Target, the tail terminator from unclassified Caudoviricetes: MATNWAQAAQELSKLIEDNTKYEADVQPSNLNIPGFWVTPVSRDFDTLDGESSLVTFEVFGVVSPAPGVMDVLTELSDMQDALRELGDTLPQLHGIAQFAEIYQVALDSKNPDGLPGIKTTITLEVD

Starting minibinder: SLNLRMKIDFPYSFDEEGREVLTVIFELNEDAAEKYGAEAVVTVVREYDPDKDPSILAVLRELENDFFRKYGMDKYIQN

This is the structural model for those sequences.
Amino acid sequence: MATNWAQAAQELSKLIEDNTKYEADVQPSNLNIPGFWVTPVSRDFDTLDGESSLVTFEVFGVVSPAPGVMDVLTELSDMQDALRELGDTLPQLHGIAQFAEIYQVALDSKNPDGLPGIKTTITLEVD
Amino acid sequence: SLNLRMKIDFPYSFDEEGREVLTVIFELNEDAAEKYGAEAVVTVVREYDPDKDPSILAVLRELENDFFRKYGMDKYIQN
């Protein structure tokens, strides 16, 4: 039986929190900054009768702008390095880019200017 | 090979009326669509209200399960 969205998102969030110094959450109102906002974007089943699937997330690393530009860039670099190392360590994770896009991350529709962050894609293999 | 892909338009989409929605696209390959008597591409638009809906993940599970029920794929349904 394939894992549902909630189980996949909880699994990825836990993998990030257990293997990096950063918190992760699917609910932006619950996210402590700096941290990773984990958003599901697609789910692919290998077969409808199979037991495995791939779930693809957009993962946004988000930081406060308050410390200033150099500290922001350093933290974002550390966040990208953490994700890259996570992907190198955990065989169930695929597709993590060597370089993440620098991005202004809007955590809700009422604040479209957002916070400084990185955007990357992670694919999780689930049983 | 891929038999079903579910994609969402995330994090924010809006309908013609400016209401926040989730747009979910179910894509089946030809063999799977024929097997279950489904269209190869089914688009679902569901109003999303962060004040009323418990979480985006719960809404996505609801939409996924509704799709599975509609096309007789009940064995994939999760609670």

All structures and binding effects described here were computed rather than measured, so even the plausible ones remain predictions.

## Variant 1: Y76F

In the starting design, the first template, binder loop residue Y76 lay against target L48 and hydrogen-bonded to the backbone of L48 and D49. With Y76F, the design was predicted to bind far better, and it became the template. F76 gave up those hydrogen bonds and nestled against target F45, L48 and G50. Removing the hydroxyl probably let the ring settle into this largely nonpolar patch.

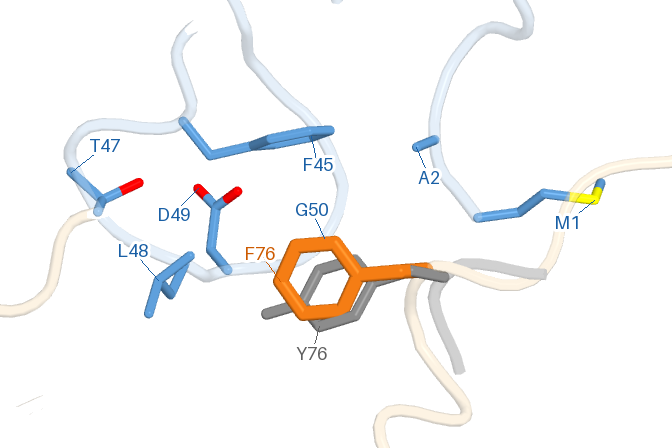
Y76F near target F45, L48, D49 and G50, with the old side chain in gray, the new one in orange and target residues in blue. Here and below, any dashes link polar atoms that lie close in one sampled model; the text counts only contacts that most of the models share.

## Variant 2: L60F

L60F enlarged a leucine in the binder's second helix that touched target W5 and P40. By the model, this variant was less likely to bind. F60 reached the same partners, so the contacts did not explain the drop, though the rigid ring may have fitted the space less comfortably.

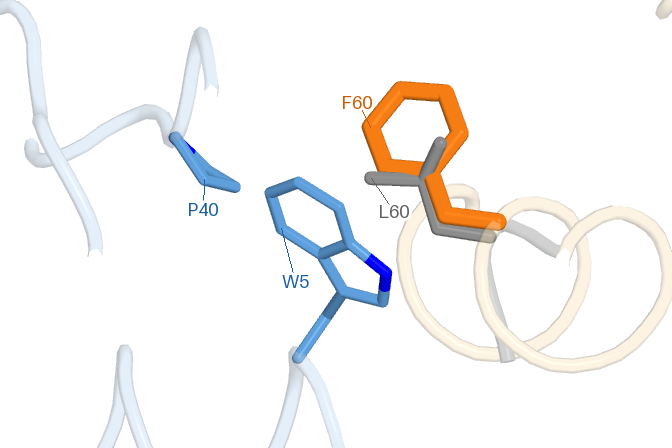
L60F beside target W5 and P40.

## Variant 3: I77W

Binder loop residue I77, which only grazed target M1, was mutated to tryptophan. Predicted binding stayed about the same, and the template was kept. W77 found no lasting partner, while hydrogen bonds came and went near the binder's ends. A large side chain apparently added little without a surface to rest on.

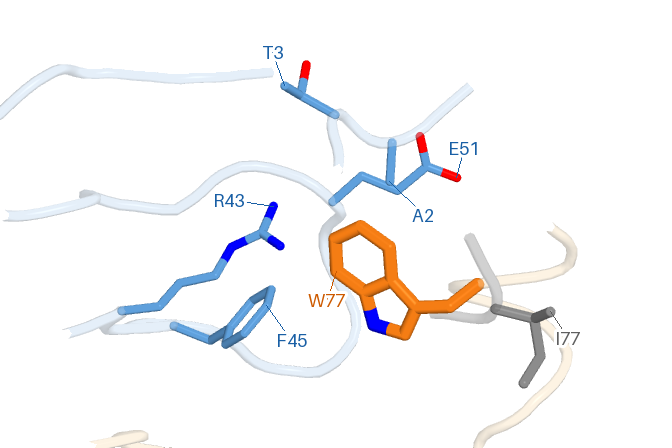
I77W with target A2, T3, R43, F45 and E51.

## Variant 4: L57K

L57, in the binder's second helix, sat among target W5, A6, A9 and V26. The L57K variant was predicted to bind far worse. K57 retained only A6 and V26, and nearby binder L60 lost touch with target P40. The likely cost was putting a charge into a hydrophobic hollow with nothing to neutralize it.

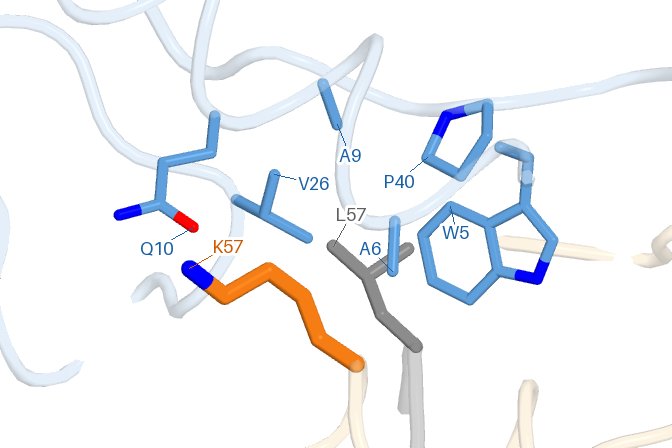
L57K among target W5, A6, A9, V26 and P40.

## Variant 5: D9L and I56L

D9L changed a residue in the binder's first strand that had no stable target contact, and I56L changed one in the second helix that brushed target Q27. Together they made binding more likely, by the model, and both entered the template.

L9 only skimmed target V41 and S42, whereas L56 leaned on target P28 and hydrogen-bonded to Q27 through its backbone. The pose also shifted. Binder M6 now paired backbone to backbone with target F45, binder L4 paired with target L48, and binder R5 lay against target D46. This new alignment, or register, of the strands may have underlain the gain, but neither mutation could be credited alone.

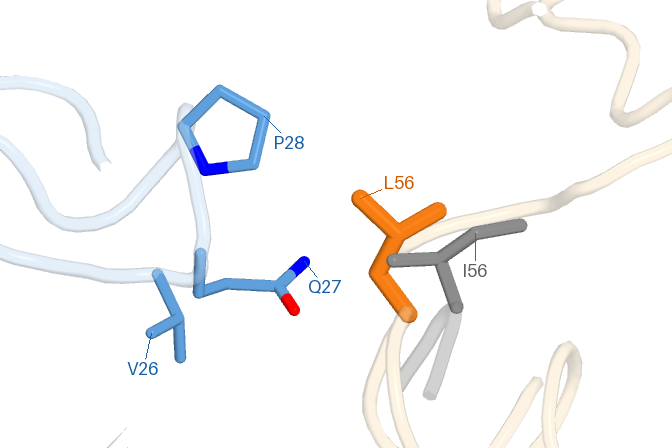
I56L next to target V26, Q27 and P28.

## Variant 6: F10Q and L56G

Binder strand residue F10 touched target W5, P40, V41, S42 and R43 and paired with the backbone of V41, while binder L56 held target Q27 and P28. Combining F10Q with L56G gave a design predicted to bind worse. Neither new residue kept a steady contact, and the strand slipped, leaving binder L4 paired with target F45. Lost hydrophobic packing was a likely cause, and glycine may also have loosened the helix.

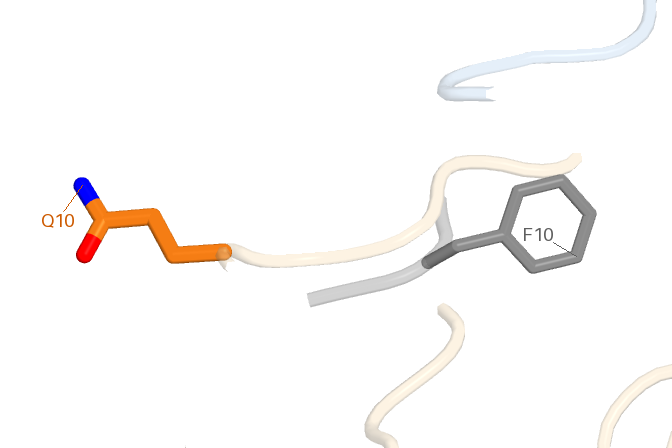
F10Q, with the old binder laid onto the new pose and no target residue close enough to be drawn.

## Variant 7: E20Q and Q78E

E20Q removed a charge from the binder's second strand, at a residue lightly touching target D108 and S109. Q78E added one at a loop residue that rested on target N4. The model judged the pair far less likely to bind.

Q20 had no lasting contact, and E78 formed a salt bridge with target R43, but the strand again slid out of the template's register. The new salt bridge may have favored a poorer pose, although the effects of the two mutations could not be separated.

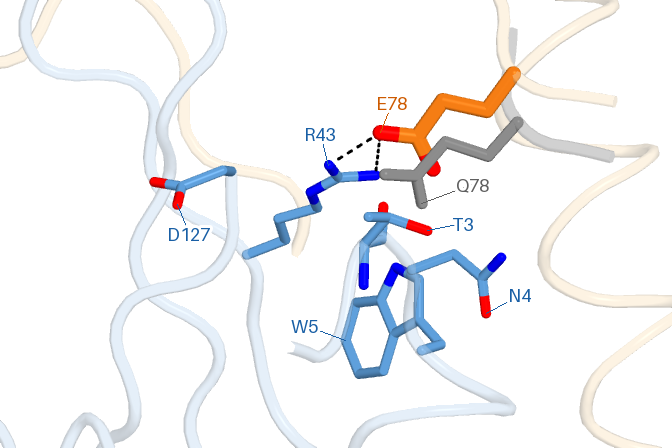
Q78E with target N4, W5, R43 and D127.

## Variant 8: L57E

L57E put an acid in place of the binder leucine that now contacted target W5, A6, A9, V26 and P40. Much worse binding was predicted. E57 touched only A6, and the strand lost its register. Since lysine had also fared badly, the hollow seemed to reject charge of either sign, probably because a buried charge must give up its surrounding water.

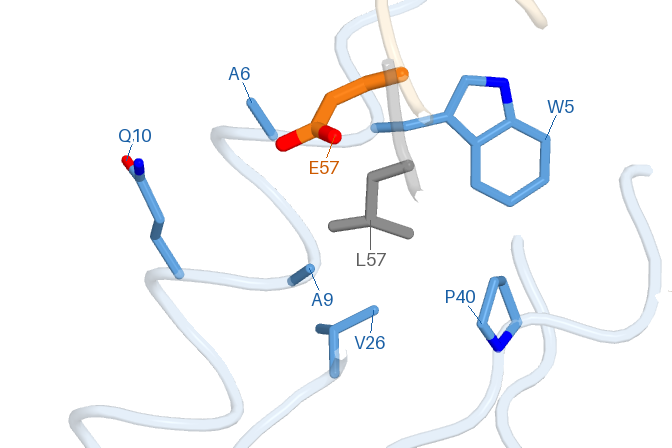
L57E among target W5, A6, A9, V26 and P40.

## Variant 9: E64A

E64, in the binder's second helix, lay against target W5 and R43, hydrogen-bonding to the first and forming a salt bridge with the second. Trimming it with E64A left the design far less likely to bind, by the model. A64 reached neither partner, and the strand slipped here too. The glutamate had probably anchored the helix, its carboxylate suiting both the tryptophan's ring NH and the arginine's positive charge.

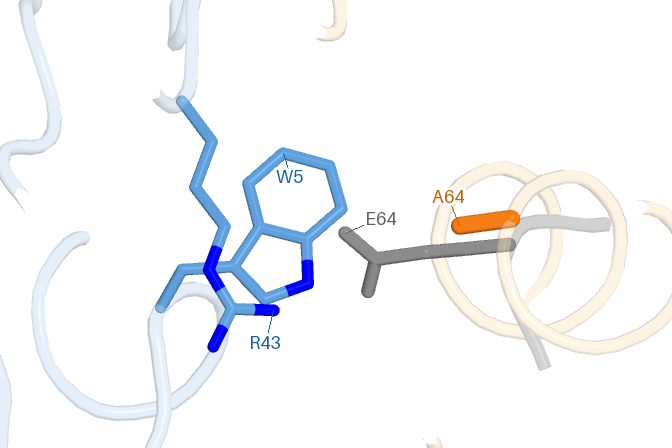
E64A facing target W5 and R43.

## Variant 10: P11L

P11L replaced a proline in the binder's first strand that made no steady contact with the target. This variant was predicted to bind far better and was adopted as the template.

L11 made no steady contact either, and a few contacts elsewhere disappeared, including that of binder F10 with target R43, so the contacts offered no explanation. Proline lacks a backbone NH and tends to distort strands. Replacing it may have steadied the segment that presented binder F10 and Y12 to the target.

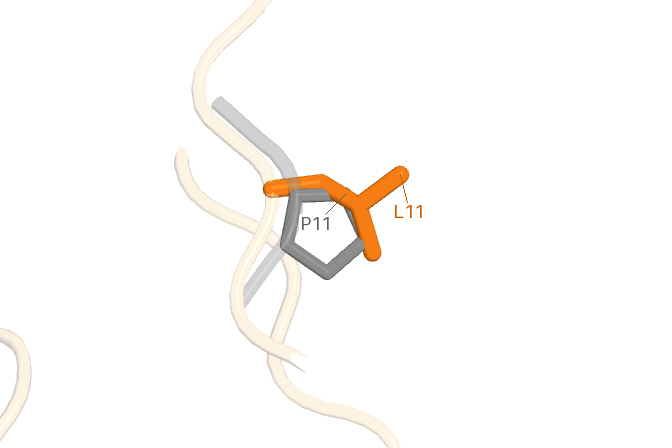
P11L, with no target residue close enough to be drawn.

## Variant 11: N3R and F76H

N3R and F76H altered two binder loops, where N3 had grazed target D46 and T47 and F76 had rested on target L48. The variant was about as likely to bind as the template, by the model, and was set aside. R3 formed a salt bridge with target D46, while binder R5 stopped lying against that residue. H76 touched target F45 and L48 and hydrogen-bonded to the L48 backbone. The new interactions may simply have traded against old ones.

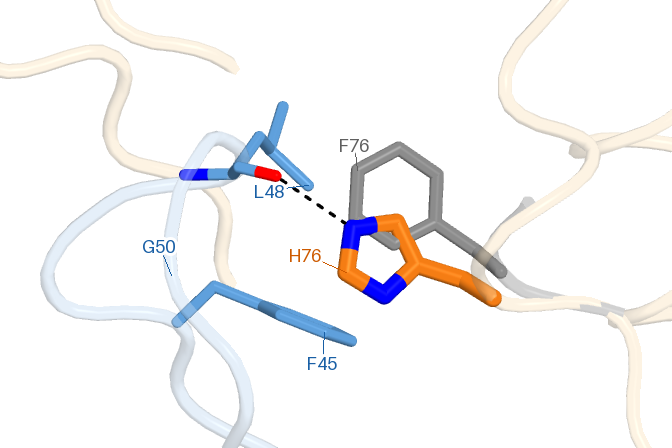
F76H beside target F45, L48 and G50.

## Variant 12: P50L and E64I

Binder loop residue P50 made faint contact with target S29, and binder E64 still bridged target W5 and R43. With P50L and E64I, the prediction was for worse binding. L50 settled against S29, and I64 stayed against W5 but had neither the hydrogen bond nor the salt bridge. Binder L57 also lost W5. As with E64A, the missing carboxylate was a plausible cause, though P50L may have contributed.

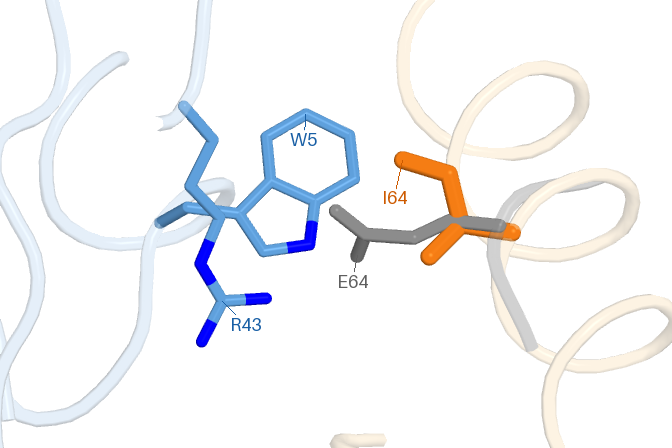
E64I near target W5 and R43.

## Variant 13: N3F and E20Q

N3F and E20Q changed binder residues at the fringe, the first just reaching target D46 and T47, the second target D108 and S109. The model found no real difference in the likelihood of binding, so the template stood. F3 stayed at the margin, and Q20 merely brushed target L107. That E20Q was tolerated here cast suspicion on Q78E in variant 7, although the template and the accompanying mutation differed.

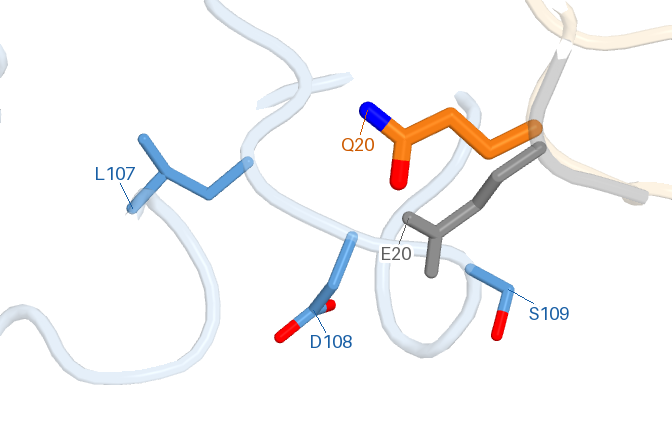
E20Q near target L107, D108 and S109.

## Variant 14: L57F

L57F brought an aromatic ring to the binder position that touched target W5, A6, V26 and P40. The resulting design was predicted to bind worse. F57 kept A6, V26 and P40 and picked up A9, but lost W5. Being hydrophobic was apparently not enough, and the flat, bulky ring probably matched the hollow less well than leucine.

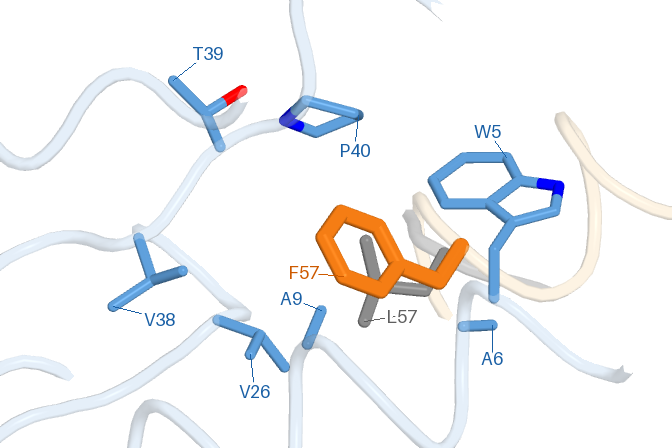
L57F among target W5, A6, A9, V26 and P40.

## Variant 15: L4K and E64R

Binder loop residue L4 lay against target L48 and paired with its backbone, while binder E64 engaged target W5 and R43. Introducing L4K and E64R made binding far less likely, by the model.

K4 preserved both interactions with L48 and added a salt bridge to target D49. R64, however, lost the glutamate's bonds and placed a positive charge close to target R43. That repulsion was the likelier culprit, in keeping with the other variants lacking E64, though neither mutation was tried alone.

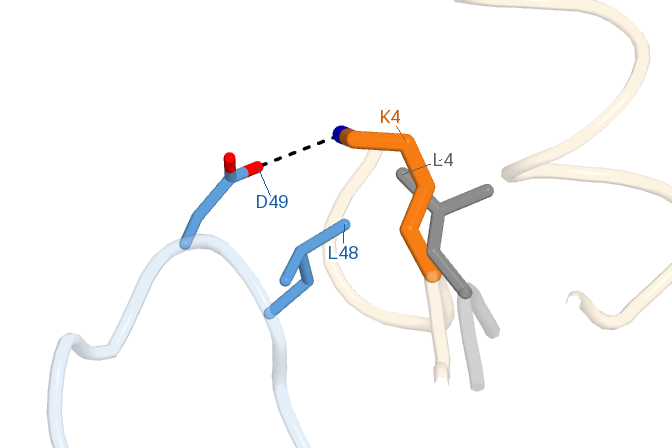
L4K beside target L48 and D49.

## Variant 16: Y48P

Y48P removed a binder loop tyrosine that hydrogen-bonded to target Q27. Worse binding was predicted for this variant. P48 made no lasting contact with the target. The lost hydrogen bond may have accounted for the drop, as may proline's constraint on the shape of the loop.

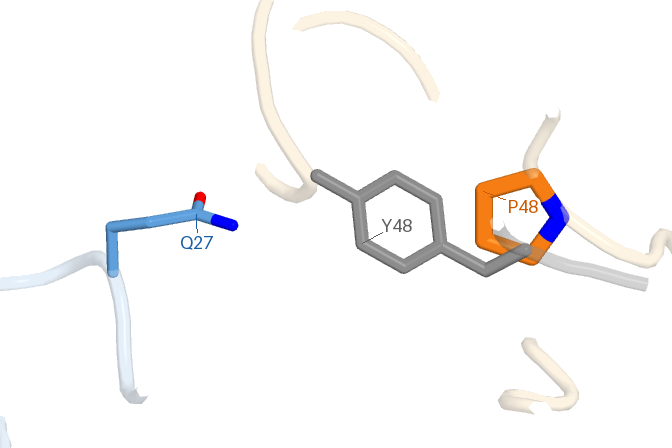
Y48P near target Q27.

## Variant 17: F14I

F14, in the binder's first strand, lay across target loop residues A106, D108 and S109. F14I was predicted to bind about as well as the template and was not carried forward. I14 kept A106 and D108 and exchanged S109 for P112. This loop seemed to accept nonpolar cover without needing an aromatic ring.

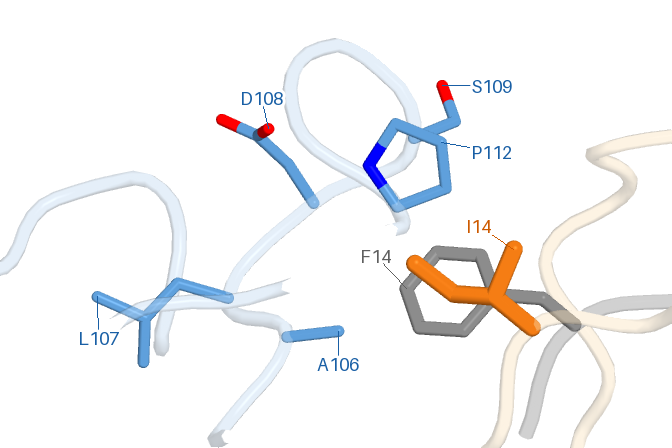
F14I against target A106, D108, S109 and P112.

## Variant 18: E20A and F76L

E20A shortened the binder residue that skimmed target D108 and S109, and F76L replaced the ring resting on target L48. Predicted binding was essentially unchanged, and the template remained. A20 had no stable contact, and L76 leaned on target F45 instead of L48. Position 20 again appeared to matter little, while the F45 and L48 patch seemed to accommodate several side chains smaller than tyrosine.

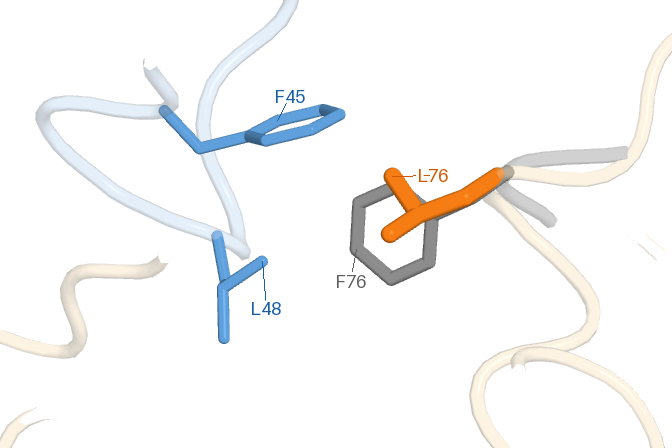
F76L beside target F45 and L48.

## Variant 19: L57I and R61M

L57I and R61M both fell in the binder's second helix, where L57 touched target W5, A6, V26 and P40 and R61 lightly contacted target N4, W5 and A6. By the model, binding was neither more nor less likely, and the mutations were not kept. I57 held W5, A6 and V26 and traded P40 for Q10, while M61 lay against W5 and A6. An aliphatic residue of leucine's size seemed acceptable at 57, though M61 could have masked a loss.

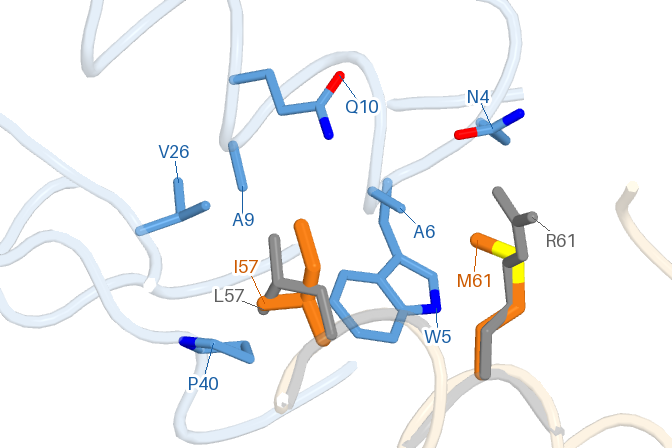
L57I and R61M with target N4, W5, A6, Q10, V26 and P40.

## The final design

The best design was variant 10, carrying Y76F, D9L, I56L and P11L. It was predicted to bind far better than the starting design, and its interface was modelled with confidence.

Final sequence: SLNLRMKILFLYSFDEEGREVLTVIFELNEDAAEKYGAEAVVTVVREYDPDKDPSLLAVLRELENDFFRKYGMDKFIQN

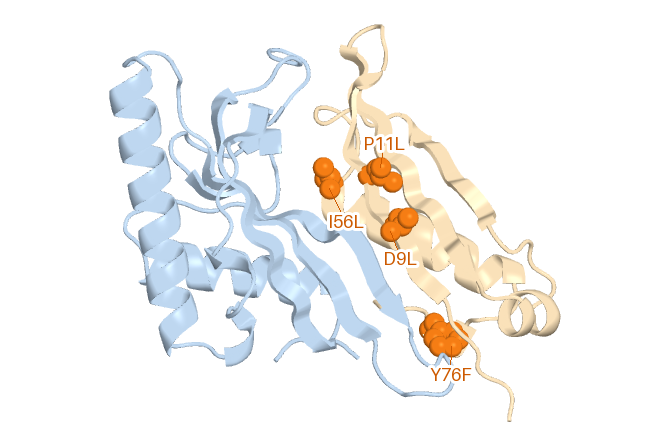
The final complex, with the target in pale blue, the binder in pale orange and the side chains that differ from the start as orange spheres.

## What the predictions favored

The predictions favored a binder that extended the target's sheet, with the backbones of binder L4, M6, I8 and F10 paired to target L48, F45, R43 and V41, respectively, and binder R5 forming a salt bridge with target D46. Along that strand they favored a large hydrophobic residue at 10, leucine over proline at 11, and nonpolar cover from 14 for the target loop around A106.

On the binder's second helix, the model preferred a leucine-sized aliphatic residue at 57 for the hollow around target W5, A6, V26 and P40, leucine at 60, and glutamate at 64 to engage target W5 and R43. Binder L56 and Y48 held the edge at target Q27 and P28. At binder position 76, phenylalanine suited the target's F45 and L48 patch better than tyrosine, with leucine and histidine tolerated in double mutants. Binder positions 3, 20 and 77 appeared permissive.

The predictions argued against charge at binder position 57, phenylalanine at 57 or 60, proline at 48, and loss or reversal of the charge at 64. Less certainly, they also disfavored an acid at 78. New salt bridges at the periphery did not by themselves signal better predicted binding, and several of the poorer variants had slipped out of the favored strand register.